Minibinder design against a dCMP deaminase family protein

The target is a dCMP deaminase family protein from a Gammaproteobacteria bacterium.

Target sequence: MQEDYFAQKQKRWDDYFHKLCEAVASKSPCLSRQIGVVIVRDNSIISTGFNGPARGYPHCERTALPRRNMEQDKKEYGCPRRASGFKSGEGLEHCPAAHAETNAIANAARLGVSVLGASLYMNSVIPCKFCAVSIVNAGISEVVVDDLYEYHELSKEILIQGKVTIRRFRQ

Starting binder: MIIDYKVIYDPKINSLEVIFYRDDGDSMAVIANADMVKGISIDDDGNGKVIIENDDKEKIIRIYR

Backbone model:
């Protein structure tokens, strides 16, 4: 087996940060998708975030009590979207959660830690356009994802015009 | 190992998508602002390399073989 020092080092770091994204994602209360973000500079984690509601807001998976429609005995619905009858990916305006990307940036800001020049690792696809704006404005320079799928039309354009590079994790 | 690459330019957003192809049929991509990309190569060990420059700061993105 012939190995390049830099290639081997990058693969080990990508594998490490991907596993950390999965660990962070395990805290997400979302019933549909669990997404974790780690923000890294100089191979040090400077912030993390998972998709979920604001601090103090009830987590989706923790309660069977009705939330939005006040229906009695709807104990299996801890998600406002599912309690209102929406399927996965539908009725997103009813979801109280923010995306993992935004939460990770906010957590850095909360602790007074700059993310300028950092890399954002995420066990998902190219961020939505709103998170893309936040990523650019926070000064993040690189986004690393599982798949280069763009589900939100302007996301790639916003990132690229903001001089953010995009790549997949090394498999 | 990486055996070839293709570059796709999108003039609407000024992006370069650099796609590296492995000998096992898989591929890996880097997408960057075209103005930042200064070099693309496959090194002697079969790894892909994209040289990125922004505000006179150079970074090398490596894609594993």
């Amino acid at each position: 087996m012939q190995e390049d020092y830099f290639a081997q080092k990058q693969k080990r770091w990508d594998d490490y940060f991907h596993k950390l994204c999965e660990a962070v994602a395990s805290k997400s209360p979302c019933l549909s998708r669990q997404i974790g973000v780690v923000i890294v500079r100089d191979n040090s984690i400077i912030s993390t975030g998972f998709n979920g509601p604001a601090r103090g807001y009830p987590h989706c998976e923790r309660t069977a009590l009705p939330r939005r429609n006040m229906e009695q005995d709807k104990k299996e619905y801890g998600c406002p979207r599912r309690a209102s009858g929406f399927k996965s990916g539908e009725g997103l305006e009813h979801c109280p959660a923010a995306h993992a990307e935004t939460n990770a940036i906010a957590n850095a800001a909360r602790l007074g830690v700059s993310v300028l020049g950092a890399s954002l690792y995420m066990n998902s696809v190219i961020p939505c356009k709103f998170c893309a704006v936040s990523i650019v404005n926070a000064g993040i320079s690189e986004v690393v994802v599982d798949d280069l799928y763009e589900y939100h039309e302007l996301s790639k354009e916003i990132l690229i015009q903001g001089k953010v590079t995009i790549r997949r994790f090394r498999q | 190992m990486i055996i070839d690459y293709k570059v796709i330019y999108d003039p609407k957003i000024n992006s370069l998508e650099v796609i590296f192809y492995r000998d096992d049929g898989d591929s890996m991509a880097v997408i960057a602002n075209a103005d930042m990309v200064k070099g693309i190569s496959i090194d002697d060990d079969g790894n892909g390399k994209v040289i990125i420059e922004n505000d006179d700061k150079e970074k090398i993105i490596r894609i594993y073989r």

Every structure and binding outcome here was computed, and none was measured.

1. The first mutant, I31K with R62F and R65V, ranked far worse than the starting binder and could not be placed reliably on the target. Binder Ile31 had nestled against target Leu148, Lys156 and Ile160, while binder Arg62 and Arg65 had made backbone hydrogen bonds with target Gln10 and Arg170. Lysine plausibly suited that greasy, lysine-flanked patch poorly, but no swap was isolated. The starting binder remained the running best.

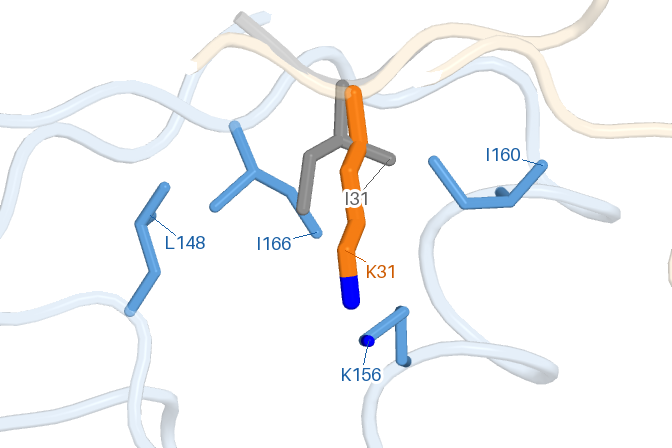
I31K, laid onto the earlier pose, beside target Leu148, Lys156, Ile160 and Ile166, with the old side chain gray, the new one orange and target residues blue. Dashes in these pictures mark polar contacts in a single prediction; the text goes by what most predictions agree on, which may be fewer bonds.

2. Together, N47Y, K57N and I63F were computed to be favorable and were carried forward. Unlike the asparagine it replaced, binder Tyr47 reached the target, hydrogen-bonding to Asp4 and resting against Asp4 and Ala7. Binder Asn57 made no lasting contact, and Phe63 only grazed target Ala7. Binder Ala29 also gained a backbone pairing with target Arg168, and Val30 settled against target Arg167. No single swap could be credited.

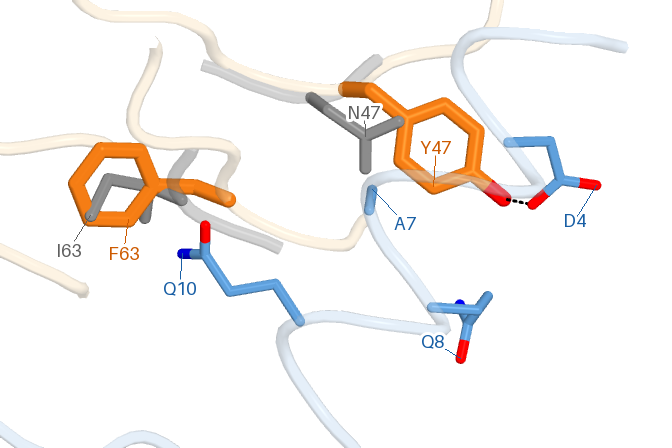
N47Y and I63F with target Asp4, Ala7, Gln8 and Gln10.

3. With R62Y, the modelled interface improved, and this mutant became the running best. Binder Arg62 had formed a salt bridge with target Glu3, lain against Phe6 and Ala7, and made a backbone hydrogen bond with Gln10. Tyrosine merely brushed Gln10, although binder Tyr47 gained contact with target Glu3. These contacts did not explain the gain.

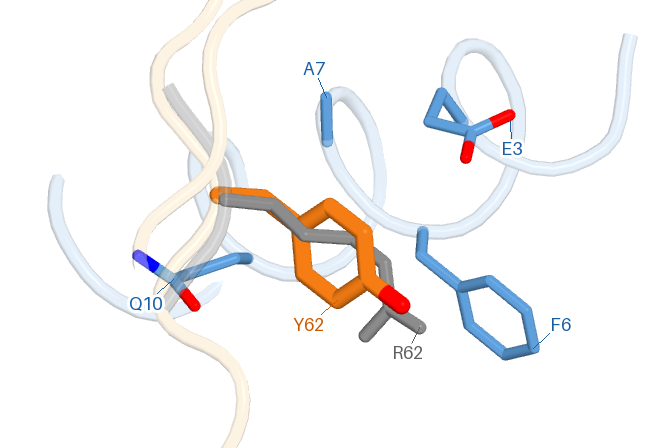
R62Y with target Glu3, Phe6, Ala7 and Gln10.

4. Y62N was predicted to be neutral, so tyrosine stayed. Binder Asn62 touched target Ala7 and Gln10, hydrogen-bonded to Gln10, and made backbone hydrogen bonds with Gln10 and Arg170, while binder Tyr47 lost target Glu3. The extra bonds brought no net benefit, but suggested that this position did not require an aromatic ring.

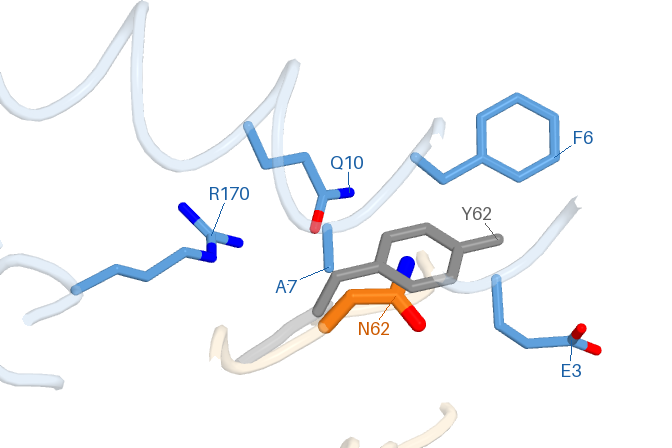
Y62N with target Glu3, Phe6, Ala7, Gln10 and Arg170.

5. The predicted effect of I31D was negative, and it was dropped. Binder Asp31 kept the backbone pairing with target Ile166 and formed a salt bridge with Lys156, but gave up isoleucine's nonpolar contacts with Leu148, Lys156 and Ile160. The pairing of binder Ala29 with target Arg168 also disappeared. A salt bridge apparently could not replace hydrophobic cover of this patch.

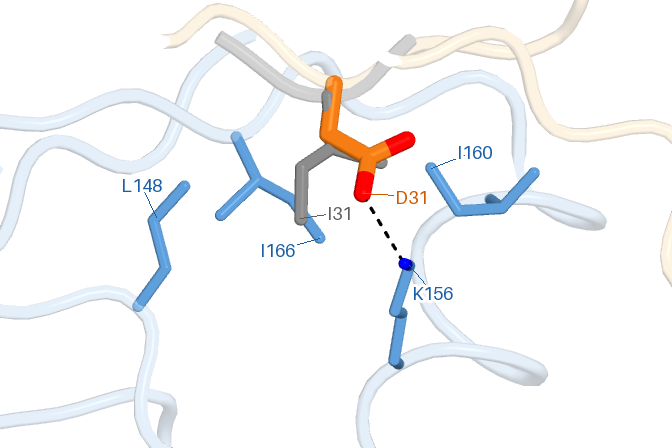
I31D with target Leu148, Lys156, Ile160 and Ile166.

6. K59E ranked about level with the running best and was not kept. Binder Lys59 had formed a salt bridge with target Glu142 in the starting model, but here neither lysine nor glutamate engaged the target consistently. Tolerance of a charge reversal suggested that the bridge mattered little.

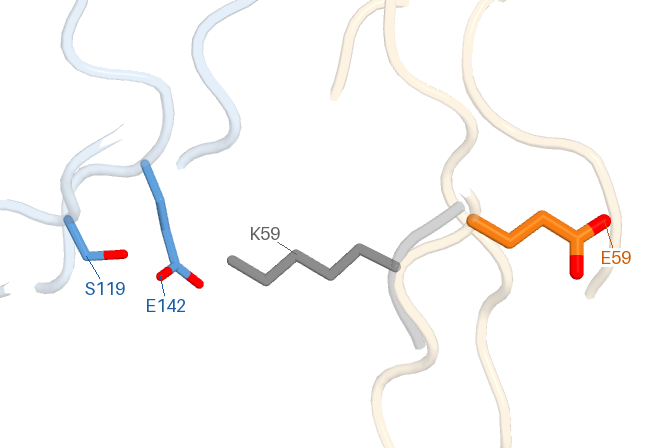
K59E with target Ser119 and Glu142.

7. Combining S15N, V30N and Y62W made the modelled interface deteriorate sharply, and the mutant was discarded. Binder Asn15 touched target Ile160 as serine had, and Trp62 spread over target Glu3, Phe6, Ala7 and Gln10. Binder Asn30, however, only skimmed target Thr165, Ile166 and Arg167, where valine had sat against Arg167. Asparagine favors strands less than valine does, one possible cause among these swaps.

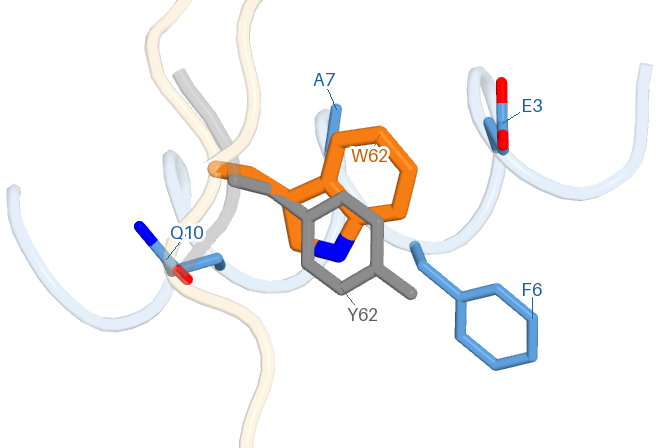
Y62W with target Glu3, Phe6, Ala7 and Gln10.

8. I13A, K49T and Y64F were jointly computed to be unfavorable and were set aside. Binder Ala13 retained target Glu157 but lost isoleucine's contact with Lys156 and its backbone hydrogen bond with Gln161. Binder Thr49 lost a faint contact with target Glu3, while Phe64 moved against target Arg170. New contacts from binder Asp10 and Lys12 to the Lys156 helix of the target evidently did not compensate.

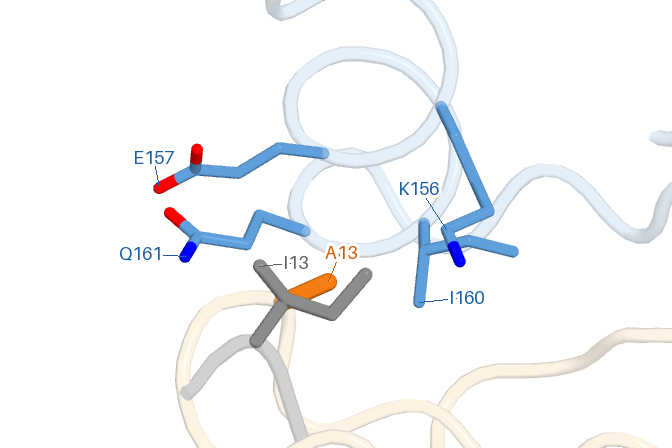
I13A with target Lys156, Glu157, Ile160 and Gln161.

9. Y62G ranked worse, leaving the running best unchanged. Binder Gly62 grazed target Gln10, much like tyrosine, and also Arg170. Further away, binder Ala29 lost its pairing with target Arg168, and Val30 left target Arg167. Since asparagine had been tolerated, glycine's flexibility within a strand seemed a likelier cause than loss of the ring.

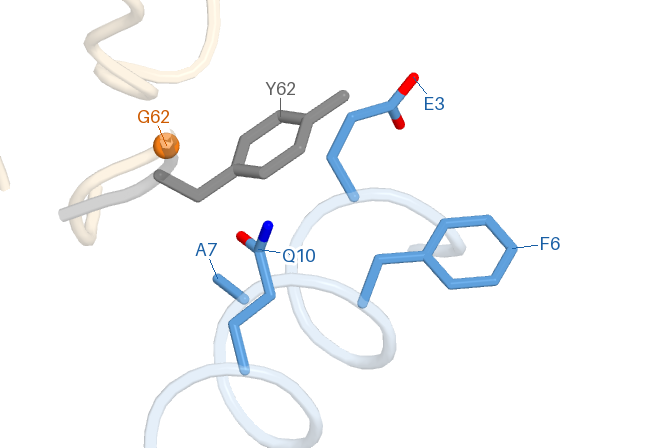
Y62G with target Glu3, Phe6, Ala7 and Gln10.

10. I13N was predicted to be deleterious and was not adopted. Binder Asn13 preserved the contact with target Glu157 and the backbone hydrogen bond with Gln161 but, like alanine, no longer lay against Lys156. Binder Ser27 also lost a backbone hydrogen bond with target Arg168. Isoleucine probably helped by covering the nonpolar stem of that lysine.

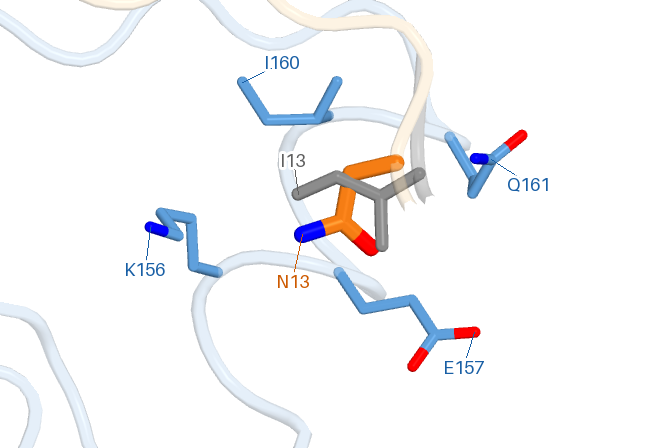
I13N with target Lys156, Glu157, Ile160 and Gln161.

11. For I52A the predicted effect was negative, so isoleucine stayed. Binder Ile52 had only a glancing contact with target Thr165, and alanine had none, while binder Ala32, Asn33 and Met36 gained contacts around target Lys163 and Thr165. So little was lost at the interface that isoleucine may instead have been supporting the binder's own sheet.

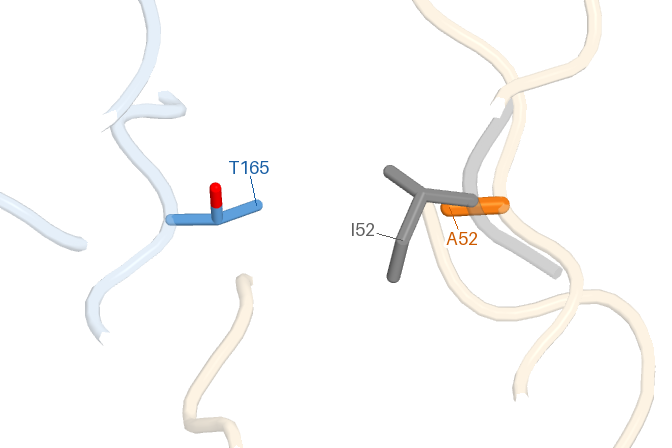
I52A with target Thr165.

12. V30P ranked far worse and was dropped. Binder Pro30 traded valine's contact with target Arg167 for marginal ones along Thr165 to Arg167, and binder Ser27 and Ala29 both lost backbone hydrogen bonds with target Arg168. Proline constrains the backbone and lacks an amide hydrogen, so it probably distorted the strand that paired with the target.

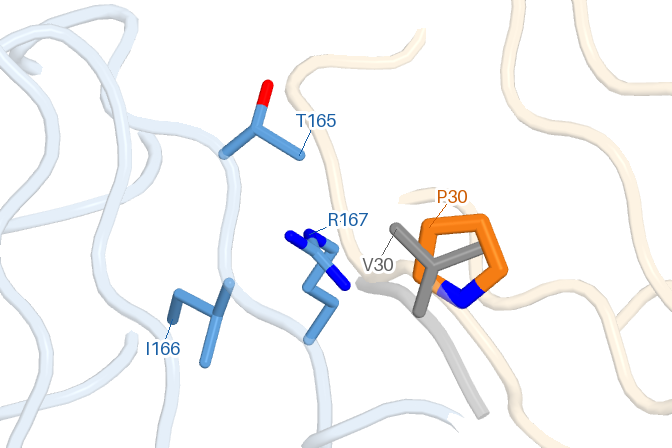
V30P with target Thr165, Ile166 and Arg167.

13. The modelled interface deteriorated with A29D, I31Y and D43E, and none was kept. Binder Asp29 lost alanine's backbone pairing with target Arg168. Binder Tyr31 stayed paired with target Ile166 and touched Leu148, Lys156 and Ile166, but no longer Ile160. Binder Glu43 pressed against the similarly charged target Glu3. Any of these could have contributed.

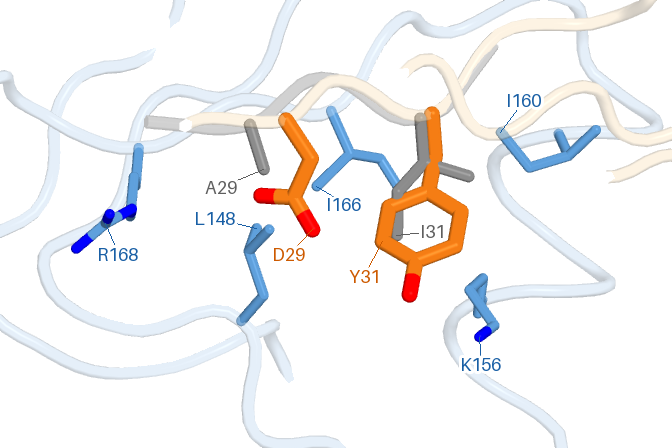
I31Y and A29D with target Leu148, Lys156, Ile160, Ile166 and Arg168.

14. A mutant carrying E17S, D26A and I31L was computed to be unfavorable and went no further. Binder Ser17 lost glutamate's slight contact with target Leu148, and Ala26 remained peripheral. Binder Leu31 kept the backbone pairing and lay against target Lys156, Ile160 and Ile166 but missed Leu148, while binder Ile13 lost target Lys156. Isoleucine's shape may have mattered, though the accompanying swaps left this uncertain.

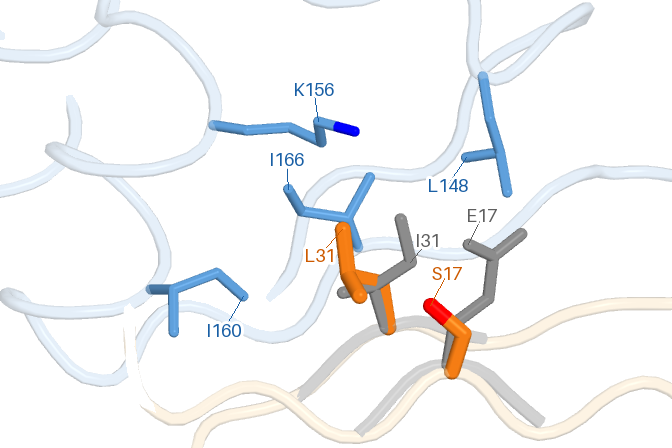
I31L and E17S with target Leu148, Lys156, Ile160 and Ile166.

15. Y64V ranked below the running best and was discarded. Binder Tyr64 had lightly touched target Ala7 and Arg170, whereas valine had no persistent partner. Binder Met28 gained contact with target Arg170, but Ala29 lost its pairing with target Arg168. The larger side chain perhaps helped steady the pose.

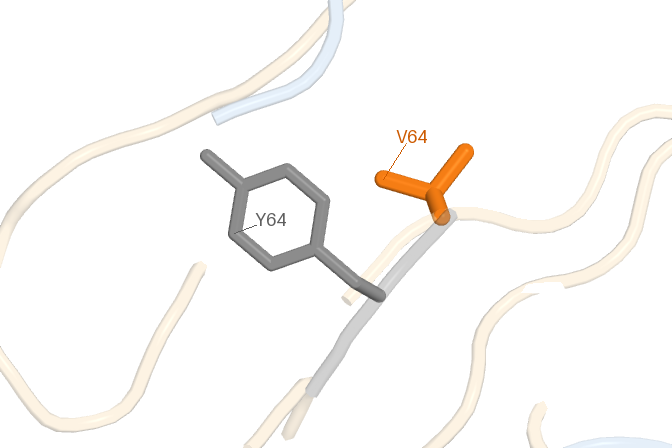
Y64V, with the old binder laid onto the new pose and no target residue near enough to draw.

16. I52W, Y62A and F63D together were predicted to be strongly deleterious and were not retained. Binder Trp52 and Ala62 lost light contacts with target Thr165 and Gln10, respectively, and Asp63 lay against target Phe6. Binder Ala29 came unpaired from target Arg168, and Tyr47 lost its packing against target Asp4. Such large changes in side-chain size may have unsettled the binder's sheet.

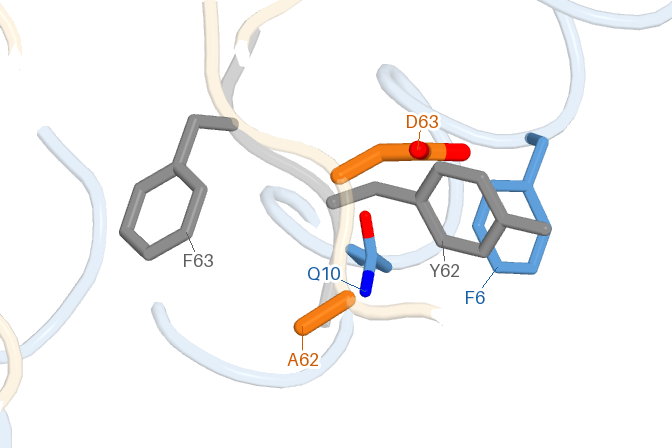
F63D and Y62A with target Phe6 and Gln10, the old binder laid onto the new pose.

17. The reversion Y47N ranked better and became the running best. Binder Asn47 kept the hydrogen bond to target Asp4 and touched Ala7, where tyrosine had leaned on Glu3 and Asp4. Binder Lys49 and Asp45 now reached target Glu3 and Asp4, respectively, perhaps because the smaller side chain made room. This hinted that the gain in mutant 2 came from its other swaps, although binder position 62 had changed since.

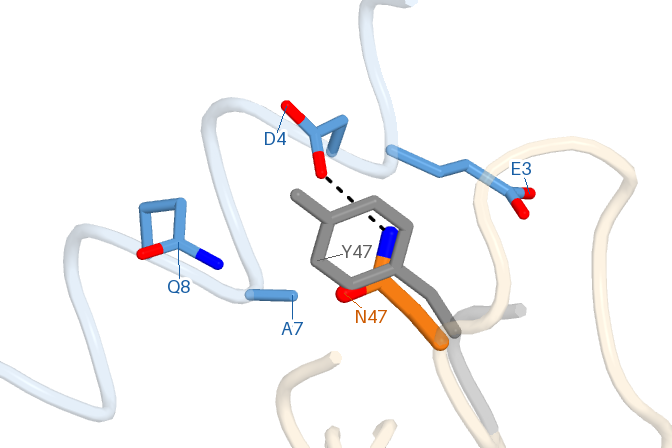
Y47N with target Glu3, Asp4, Ala7 and Gln8.

18. The predicted effect of A29W, V30Q and D45N was negative, and they were left out. Binder Trp29 kept the pairing with target Arg168 and added contact with Leu148, Gln30 lay against target Thr165 and Arg167, and Asn45 removed a negative charge near target Asp4. Against these apparent gains, binder Ser27 and Asn47 lost hydrogen bonds to target Arg168 and Asp4, respectively. The responsible swap was unclear.

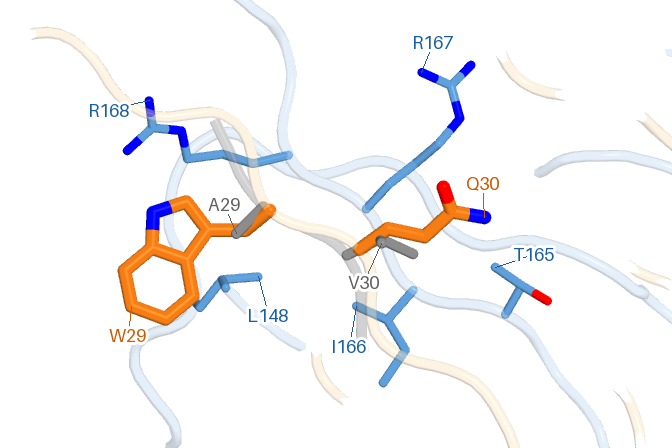
A29W and V30Q with target Leu148, Thr165, Ile166, Arg167 and Arg168.

19. With R22D, M28D and M36N, the modelled interface deteriorated, so the running best stood. Binder Asp22 removed a positive charge near target Arg170, and Asn36 touched target Lys163 as methionine had. Binder Asp28 formed salt bridges with target Arg168 and Arg170 but gave up methionine's packing against Phe169 and Arg170. Binder Ser27 and Ala29 lost their hydrogen bonds with target Arg168, a loss that better charge matching apparently did not offset.

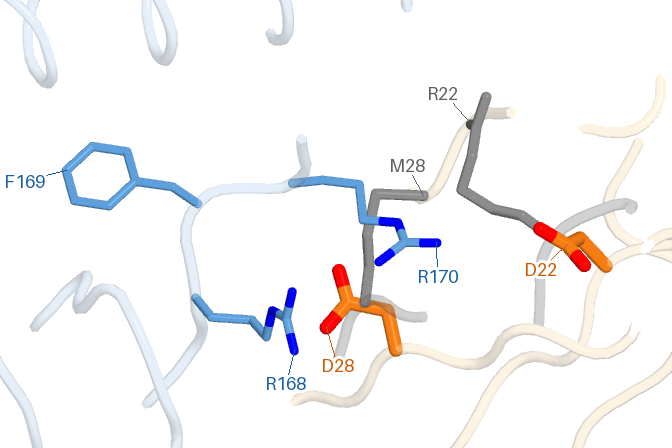
M28D and R22D with target Arg168, Phe169 and Arg170.

The best design overall was mutant 17, which carried K57N, R62Y and I63F. It ranked far better than the starting binder, and its interface was predicted with confidence.

Final binder: MIIDYKVIYDPKINSLEVIFYRDDGDSMAVIANADMVKGISIDDDGNGKVIIENDDNEKIIYFYR

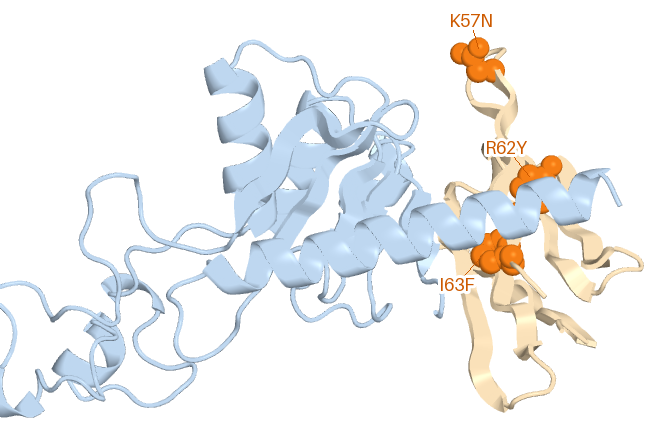
The whole final complex, with the target pale blue, the binder pale orange and side chains that differ from the start as orange spheres.

The predictions favored a binder strand paired with the target's own, joining binder Ala29 to target Arg168 and binder Ile31 to target Ile166. The Ala29 pairing was lost in many poorer mutants. Hydrophobic side chains were favored along and beside this strand: binder Ile31 over target Leu148, Lys156 and Ile160, Ile13 against target Lys156 and Glu157, and, less certainly, Met28 against target Phe169 and Arg170. Binder Val30 and Ile52 seemed to serve mainly as structural support.

Near the target's N-terminal helix, the predictions favored an uncharged residue capable of hydrogen bonding at binder position 62, either tyrosine or asparagine, and a compact asparagine at 47 facing target Asp4. Tyrosine was preferred to valine at binder position 64, near target Arg170. Binder Phe63 ended up against target Arg167, but its contribution was never isolated.

The predictions argued against proline at binder position 30, glycine at 62, alanine at 52, and small or polar replacements for Ile13 and Ile31. Trading hydrophobic contact for salt bridges was not rewarded, and additional contacts alone did not guarantee a better predicted interface.